Editing a nanobody against a bacterial NifU N-terminal domain

The target was a bacterial protein containing a NifU N-terminal domain, from the NIF system for iron-sulfur cluster assembly. The binding site spanned a helix and the beta strands beside it.

Target sequence: MNLEKSKKRIAKRVKMSRQGYPEITIEYFGKAAGCADGVSVKFCLEEGAEIQEQRFSSVIDAREDEAIQSAMVKIIERSEAMSVVQIEGVTAVG

The starting binder was a 122-residue nanobody: QVQLQESGGGSVQPGGSLTLSCAASGYIFSVLHMGWFRQAPGKENEGVAAISDDGDTTTYADSVKGRFTISRDNAKDTVYLRMNSLKPEDTAIYYCASLRNTGLTARNVWYWGQGTQVTVSS

Predicted complex (target, then binder):
Amino acid sequence: MNLEKSKKRIAKRVKMSRQGYPEITIEYFGKAAGCADGVSVKFCLEEGAEIQEQRFSSVIDAREDEAIQSAMVKIIERSEAMSVVQIEGVTAVG
Amino acid sequence: QVQLQESGGGSVQPGGSLTLSCAASGYIFSVLHMGWFRQAPGKENEGVAAISDDGDTTTYADSVKGRFTISRDNAKDTVYLRMNSLKPEDTAIYYCASLRNTGLTARNVWYWGQGTQVTVSS
């Protein structure tokens, strides 16, 4: 799936998200707000369940990384997530 | 974090066969392109085989084409490398890896397994 189609599909799922489980949480992180070094994708199957986390690193901005964006679309679709939450912006790390 | 655990390594005579397995922990195995890399003593890390997340695309190093087969079972969160017609030159530590795409370069690796030893000798 190309980058722009993937980004639009994720944005739609975040916008149309309902509360409930399974829940996916997307958080971009990096040294600066202008460039995400990676993304954390957390999955929680049901209330109280252990959170499973997958991180994807990027040598470019993760928000513009086609491999990462395509993987996230697939995670959202194949998990049958009820809710998709995206943490705003790029969380500063280290 | 997803963890990759290889198994099935061991010693075998030239001409023999061996199948490696790599079990992934976590929910997202079916979105990962997967591959096998190997490193022999004193040699560079070498991509061996890769398979797309849905299994539709496979890539092989020229040195193993026709002898090795990569496959996956997404219901068991497992990727396999069936190695036939083994040669002493195949002796190496074999690593399972999750990949950005099916290219056989180490720069495509997001996460490495721990490795399993394969020894082919008389």

Residues are numbered sequentially along each chain, not by an antibody scheme. All structures and binding effects here were computed, and only experiments could confirm them. Each round edited the best design so far, called the parent.

Round 1. With I28->M in CDR1, the binder was predicted to bind more tightly. Isoleucine had rested against target Q54 and I75, whereas methionine lay against R78. Its longer, flexible side chain may have suited the hydrocarbon stem of that arginine. This variant became the parent.

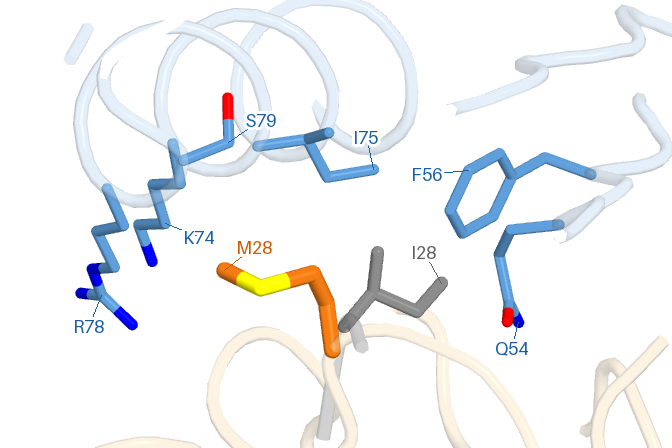
I28->M near target Q54, I75 and R78, with the old side chain gray, the new one orange and target residues blue. The close-ups each come from a single predicted structure, whose polar contacts are dashed; the text follows the consensus of the predictions, so the two can differ.

Round 2. The predicted effect of L32->R in CDR1 was a large reduction in binding. Leucine had only grazed target Q54 and F56. Arginine hydrogen-bonded to Q54 and packed against F56, but these gains may not have repaid the cost of confining a charge beside an aromatic ring. The parent was kept.

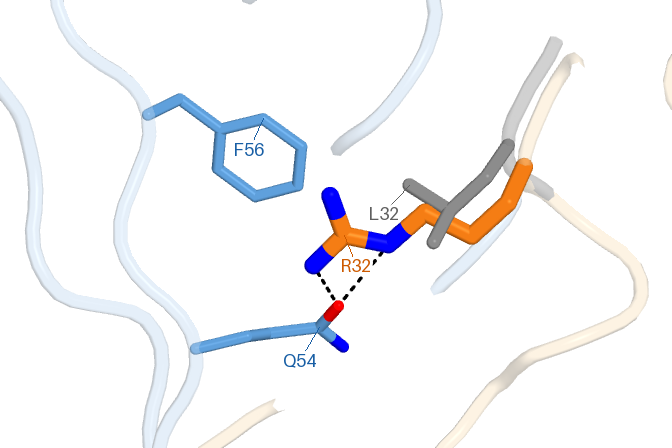
L32->R beside target Q54 and F56.

Round 3. Once S30->I + H33->Q + R100->V + Y111->F was introduced, the binder was expected to be much weaker. It could not be placed reliably on the target. In the parent, the S30 backbone had hydrogen-bonded to target R78, H33 had brushed K74, R100 had paired with D65, and Y111 had hydrogen-bonded to the R55 backbone. No single edit could be blamed, and all were dropped.

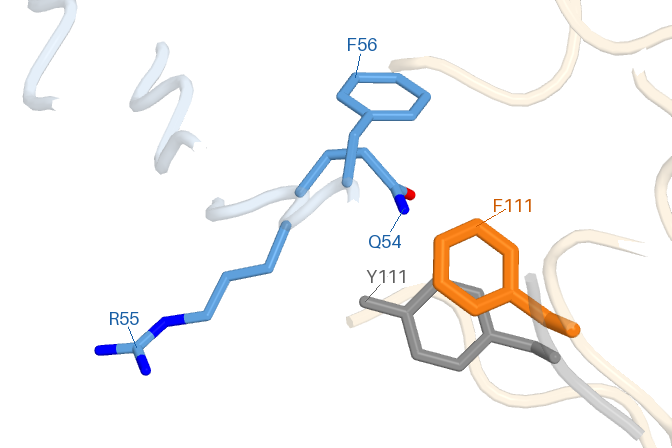
Y111->F near target Q54, R55 and F56.

Round 4. Predicted affinity after R100->Y in CDR3 was sharply reduced. Arginine had formed a salt bridge with target D65 and packed against A67. The variant had no dependable binding geometry to inspect, but a neutral tyrosine could not have supplied that charge pairing. R100 stayed.

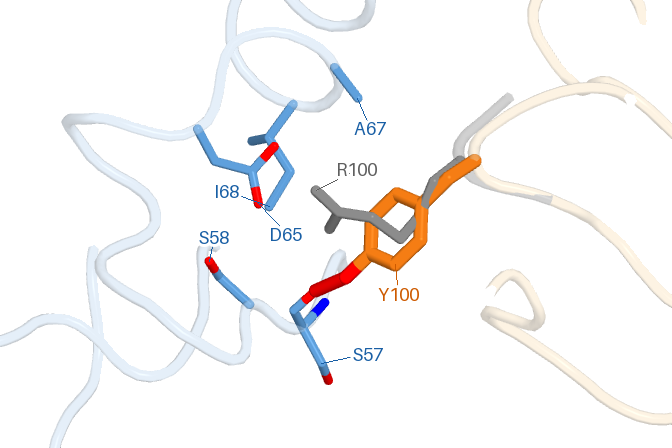
R100->Y near target S57, D65 and A67.

Round 5. In silico, V31->L in CDR1 lowered affinity greatly. Valine had sat against K74 and I75 on the target helix, and leucine kept those contacts while also reaching R78. The contacts did not explain the loss, although the larger side chain may have fitted the space poorly. The edit was discarded.

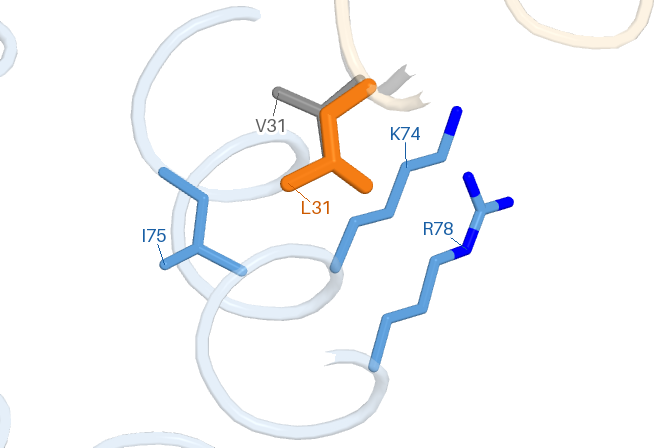
V31->L beside target K74, I75 and R78.

Round 6. In the S30->T + V31->T + L32->F + D53->N variant, modelled recognition of the target was far poorer than in the parent. No trustworthy complex emerged. The edits altered a stretch of CDR1 facing both helix and strand, and removed the CDR2 charge that had paired with target K74 and R78. Their effects could not be separated, and none was kept.

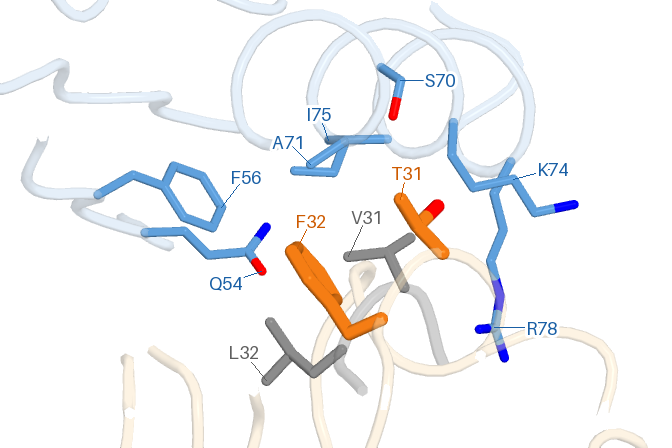
V31->T + L32->F near target Q54, F56, K74 and I75.

Round 7. With G26->A in CDR1, the binder appeared in the model to bind more tightly. Glycine had made no lasting contact, and alanine only brushed target Q54. However, the backbones of binder Y27 and M28 gained hydrogen bonds to Q54. Alanine allows fewer backbone shapes than glycine, so it may have steadied the loop against the strand. This variant became the parent.

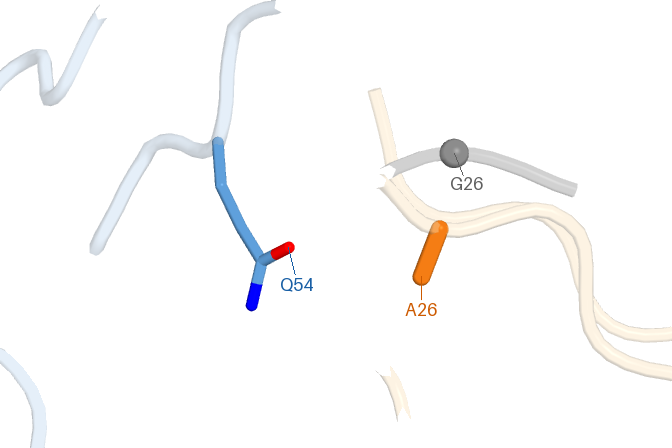
G26->A beside target Q54.

Round 8. The computed effect of V31->T on binding was a reduction. Threonine, similar in shape to valine, still lay against target K74 and I75. Binder Y27 gained contact with target L45 but lost its backbone hydrogen bond to Q54. A hydroxyl probably suited this nonpolar patch less well than a methyl. Valine was retained, as the predictions had preferred it to both a larger and a more polar residue.

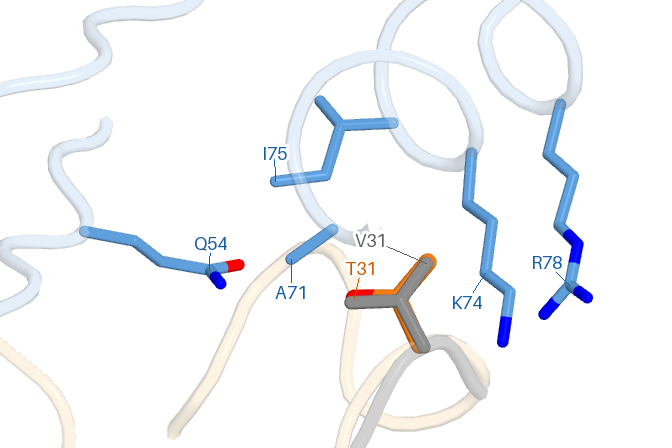
V31->T beside target K74, I75 and R78.

Round 9. Once S30->W was introduced in CDR1, the binder was predicted to become much weaker. Tryptophan kept the backbone hydrogen bond to target R78 and added packing there, while binder R100 gained a hydrogen bond to the target S57 backbone. But binder V2, Y27 and M28 lost their packing or hydrogen bonds with target Q54. The bulky ring may have levered the loop off the strand. The parent stood.

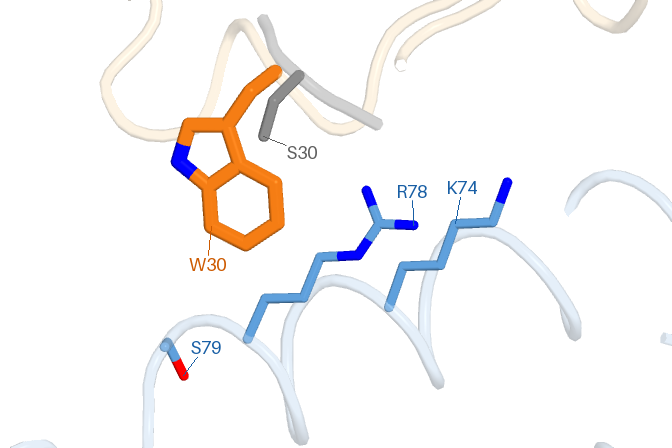
S30->W near target K74, R78 and S79.

Round 10. After A26->V + Y27->K + S30->R + R100->P, computed affinity was much reduced. Binder V26 still only grazed target Q54, K27 packed against F43, L45 and Q52 without the hydrogen bond to Q54, and R30 engaged R78 more extensively. P100 lost the salt bridge to target D65 and hardly reached A67. That loss was a plausible contributor, though it was not isolated here. The set was dropped.

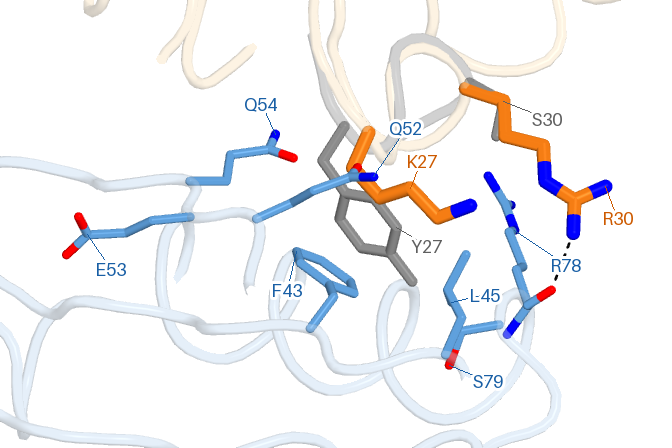
Y27->K + S30->R near target F43, L45, Q52 and R78.

Round 11. In silico, R100->Y, now tried on the parent carrying A26, again lowered affinity greatly. This time the contacts could be read: tyrosine packed against target A67 and hydrogen-bonded to the S57 backbone. These apparently could not replace the salt bridge to D65, and arginine stayed.

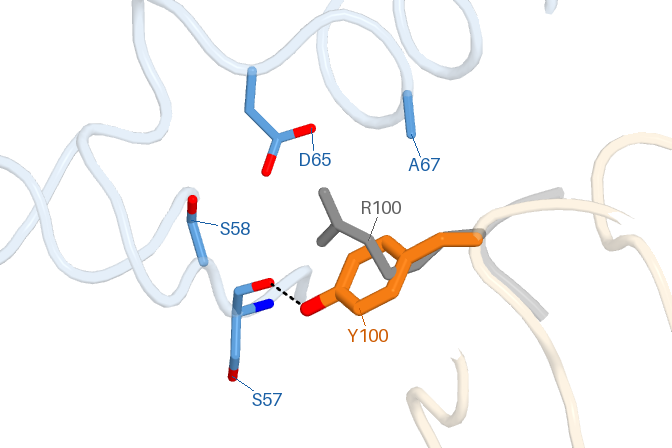
R100->Y near target S57, S58, D65 and A67.

Round 12. In the Y27->D variant, predicted recognition was far poorer than in the parent. This CDR1 tyrosine had packed against target F43 and Q52, with its backbone bonded to Q54, whereas aspartate merely skimmed Q52. Hydrogen bonds from binder Q1 to target E53 and from binder M28 to target Q54 also vanished. A negative charge may have been unwelcome near this partly nonpolar surface. The edit was not kept.

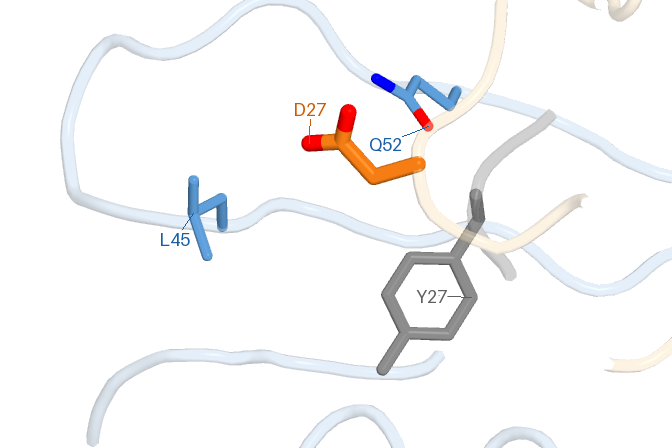
Y27->D near target L45 and Q52, with the old binder laid onto the new pose.

Round 13. With W110->M in CDR3, the binder was expected to bind less tightly. Tryptophan had spanned target F56, A67 and I68 and hydrogen-bonded to the S57 backbone. Methionine kept only the F56 contact. It was hydrophobic, but lacked the broad ring and NH donor that seemed to suit this spot. The parent was unchanged.

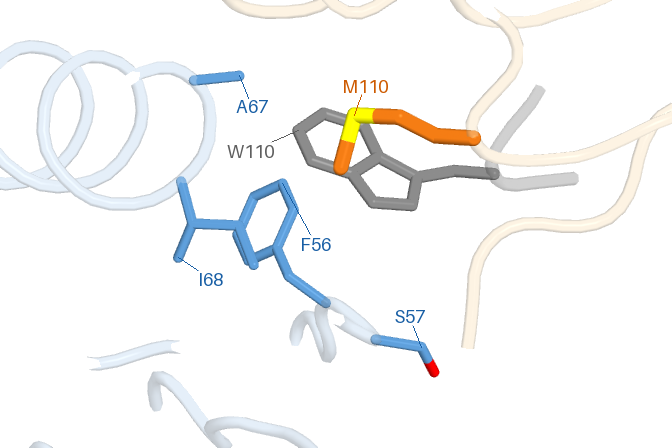
W110->M near target F56, S57, A67 and I68.

Round 14. The modelled effect of R100->K was a reduction in binding. Lysine still packed against target A67 but made no salt bridge to D65. Positive charge alone was apparently insufficient, perhaps because the pairing needed the reach and forked tip of arginine. R100 was kept.

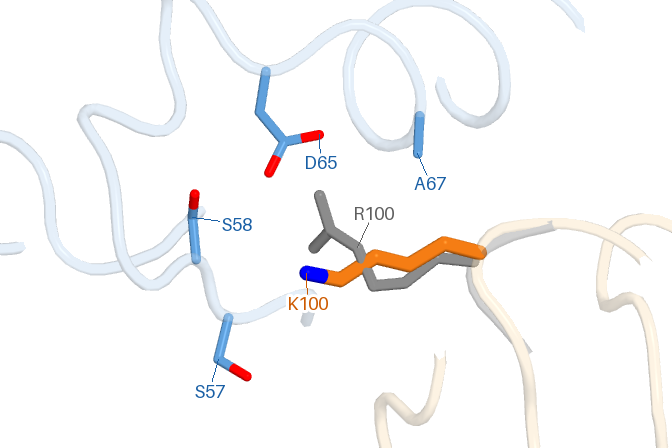
R100->K near target D65 and A67.

Round 15. Once R100->T was introduced, the binder became weaker in the prediction. Short, neutral threonine likewise retained target A67 and lost D65, and it too was dropped. The missing salt bridge fitted every single edit here, though it did not explain why tyrosine had fared worse than lysine or threonine.

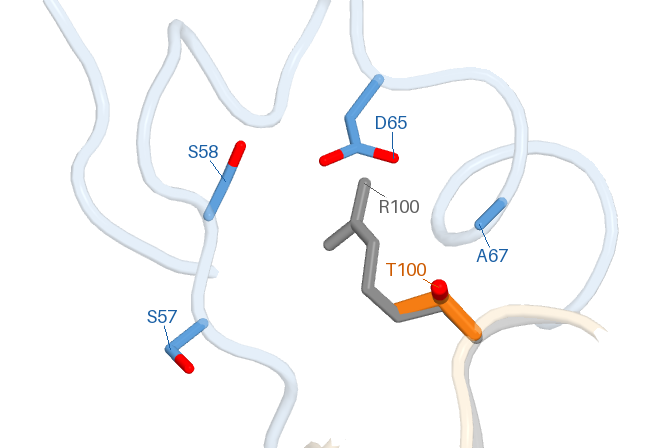
R100->T near target D65 and A67.

Round 16. Expected affinity after M28->I + S30->R + S52->T + W110->F was greatly reduced. Binder I28 packed against target Q54 and I75, giving up the contacts methionine had made with R78 and S79. R30 kept the backbone bond to R78, and CDR2 position 52 remained without steady contact. F110 preserved the packing on target F56, A67 and I68 but could not hydrogen-bond to S57. Binder Q1 and Y27 also lost hydrogen bonds to the strand. With several possible causes, the set was discarded.

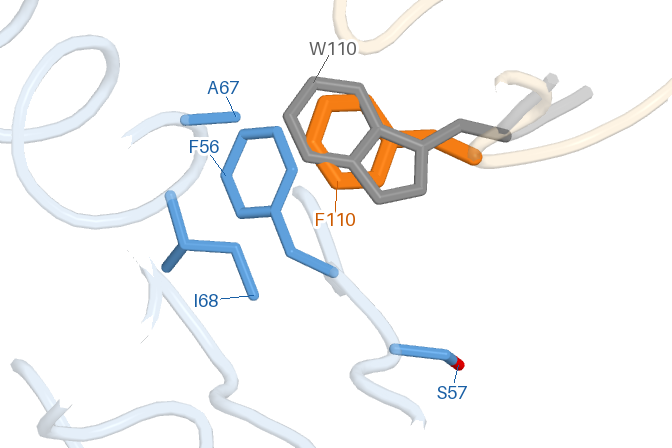
W110->F near target F56, S57, A67 and I68.

Round 17. In silico, W110->E lowered affinity severely. Glutamate scarcely reached target F56 and lost the other tryptophan contacts, while binder V2 came away from target Q54. Placing a charge at this hydrophobic patch probably explained why it fared worse than methionine. W110 remained.

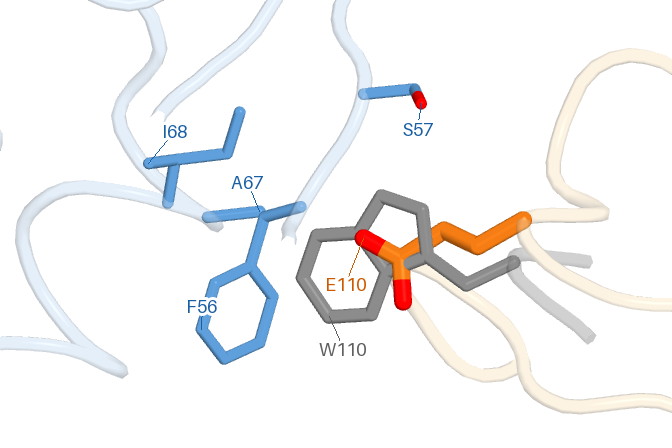
W110->E near target F56, S57, A67 and I68.

Round 18. In the L32->A variant, computed recognition was far poorer than in the parent. Alanine lost the light contact with target Q54 and F56. Binder M28 and Y111 now packed against Q54, but the Y27 and M28 backbone bonds to it disappeared, and M28 left target R78. Together with round 2, this suggested that leucine helped position CDR1 despite touching little. It was retained.

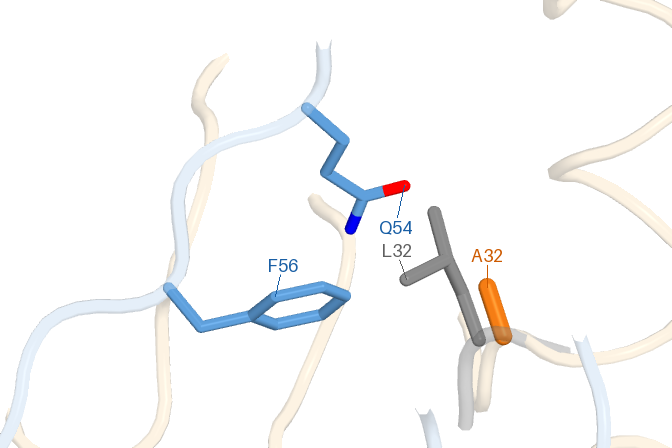
L32->A beside target Q54 and F56.

Round 19. With Y27->S + M28->V + S30->R + Y111->Q, the binder was predicted to bind more tightly. Its pose shifted. Binder S27 gave up target F43 and Q52 and, like R30, only grazed R78, while V28 packed against F43, R78 and S79. In CDR3, Q111 hydrogen-bonded to target Q54 in place of the tyrosine's bond to R55. Binder V2 took over the backbone pairing with target E53 from Q1, and binder D53 lost its salt bridge to R78. Valine may have compensated for the missing ring at F43, but no edit could be credited alone. All were carried forward.

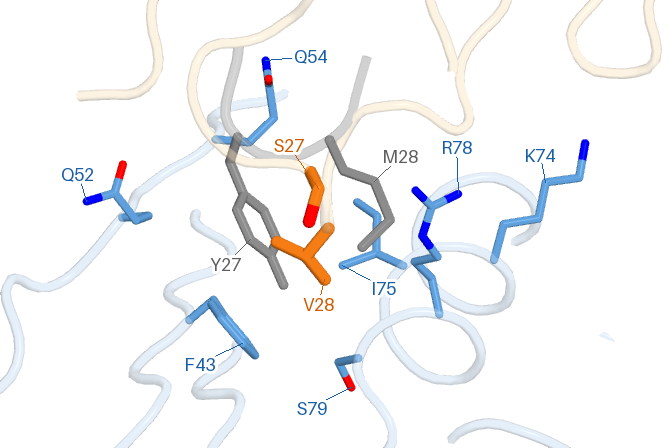
M28->V + Y27->S near target F43, Q52, R78 and S79.

The round 19 design was the best overall, with a confidently modelled interface and predicted binding far better than at the start. Its net edits were G26->A + Y27->S + I28->V + S30->R + Y111->Q.

Final sequence: QVQLQESGGGSVQPGGSLTLSCAASASVFRVLHMGWFRQAPGKENEGVAAISDDGDTTTYADSVKGRFTISRDNAKDTVYLRMNSLKPEDTAIYYCASLRNTGLTARNVWQWGQGTQVTVSS

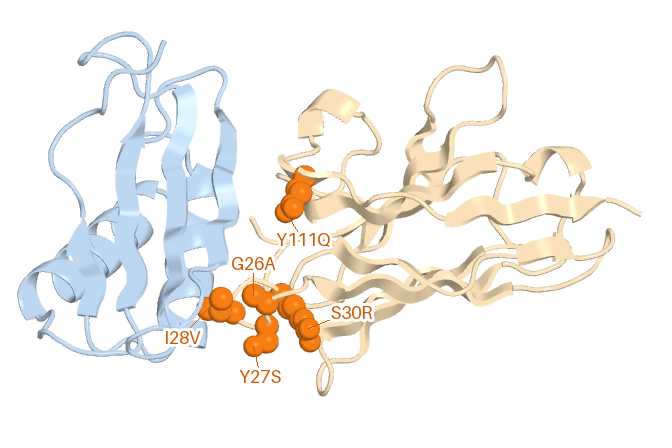
The final complex, with the target pale blue, the binder pale orange and side chains that differ from the start as orange spheres.

Against this target, the predictions favored two CDR3 anchors: tryptophan at 110, covering target F56, A67, I68 and A71 while bonding to the S57 backbone, and arginine at 100, paired with D65. In CDR1 they favored alanine over glycine at 26, compact nonpolar valine at 31 against the helix, and leucine at 32 beside target F56. Position 28 appeared to suit a hydrophobic side chain reaching target R78, either methionine or, in the shifted pose, valine.

The final model also relied on residues never edited alone. Binder F29 packed between the target strands and I75, V2 paired with the E53 backbone, and the acidic binder residues D53 and D77 met target K74 and R78, respectively. S27, R30 and Q111 were supported only as part of a combination.

The predictions argued against a negative charge at binder 27 or 110, tryptophan at 30, extra bulk or polarity at 31, arginine or alanine at 32, and every replacement tried for R100 or W110. Added contacts were no guarantee of better predicted binding, and they seemed to help only when the anchors and the fit of CDR1 were preserved.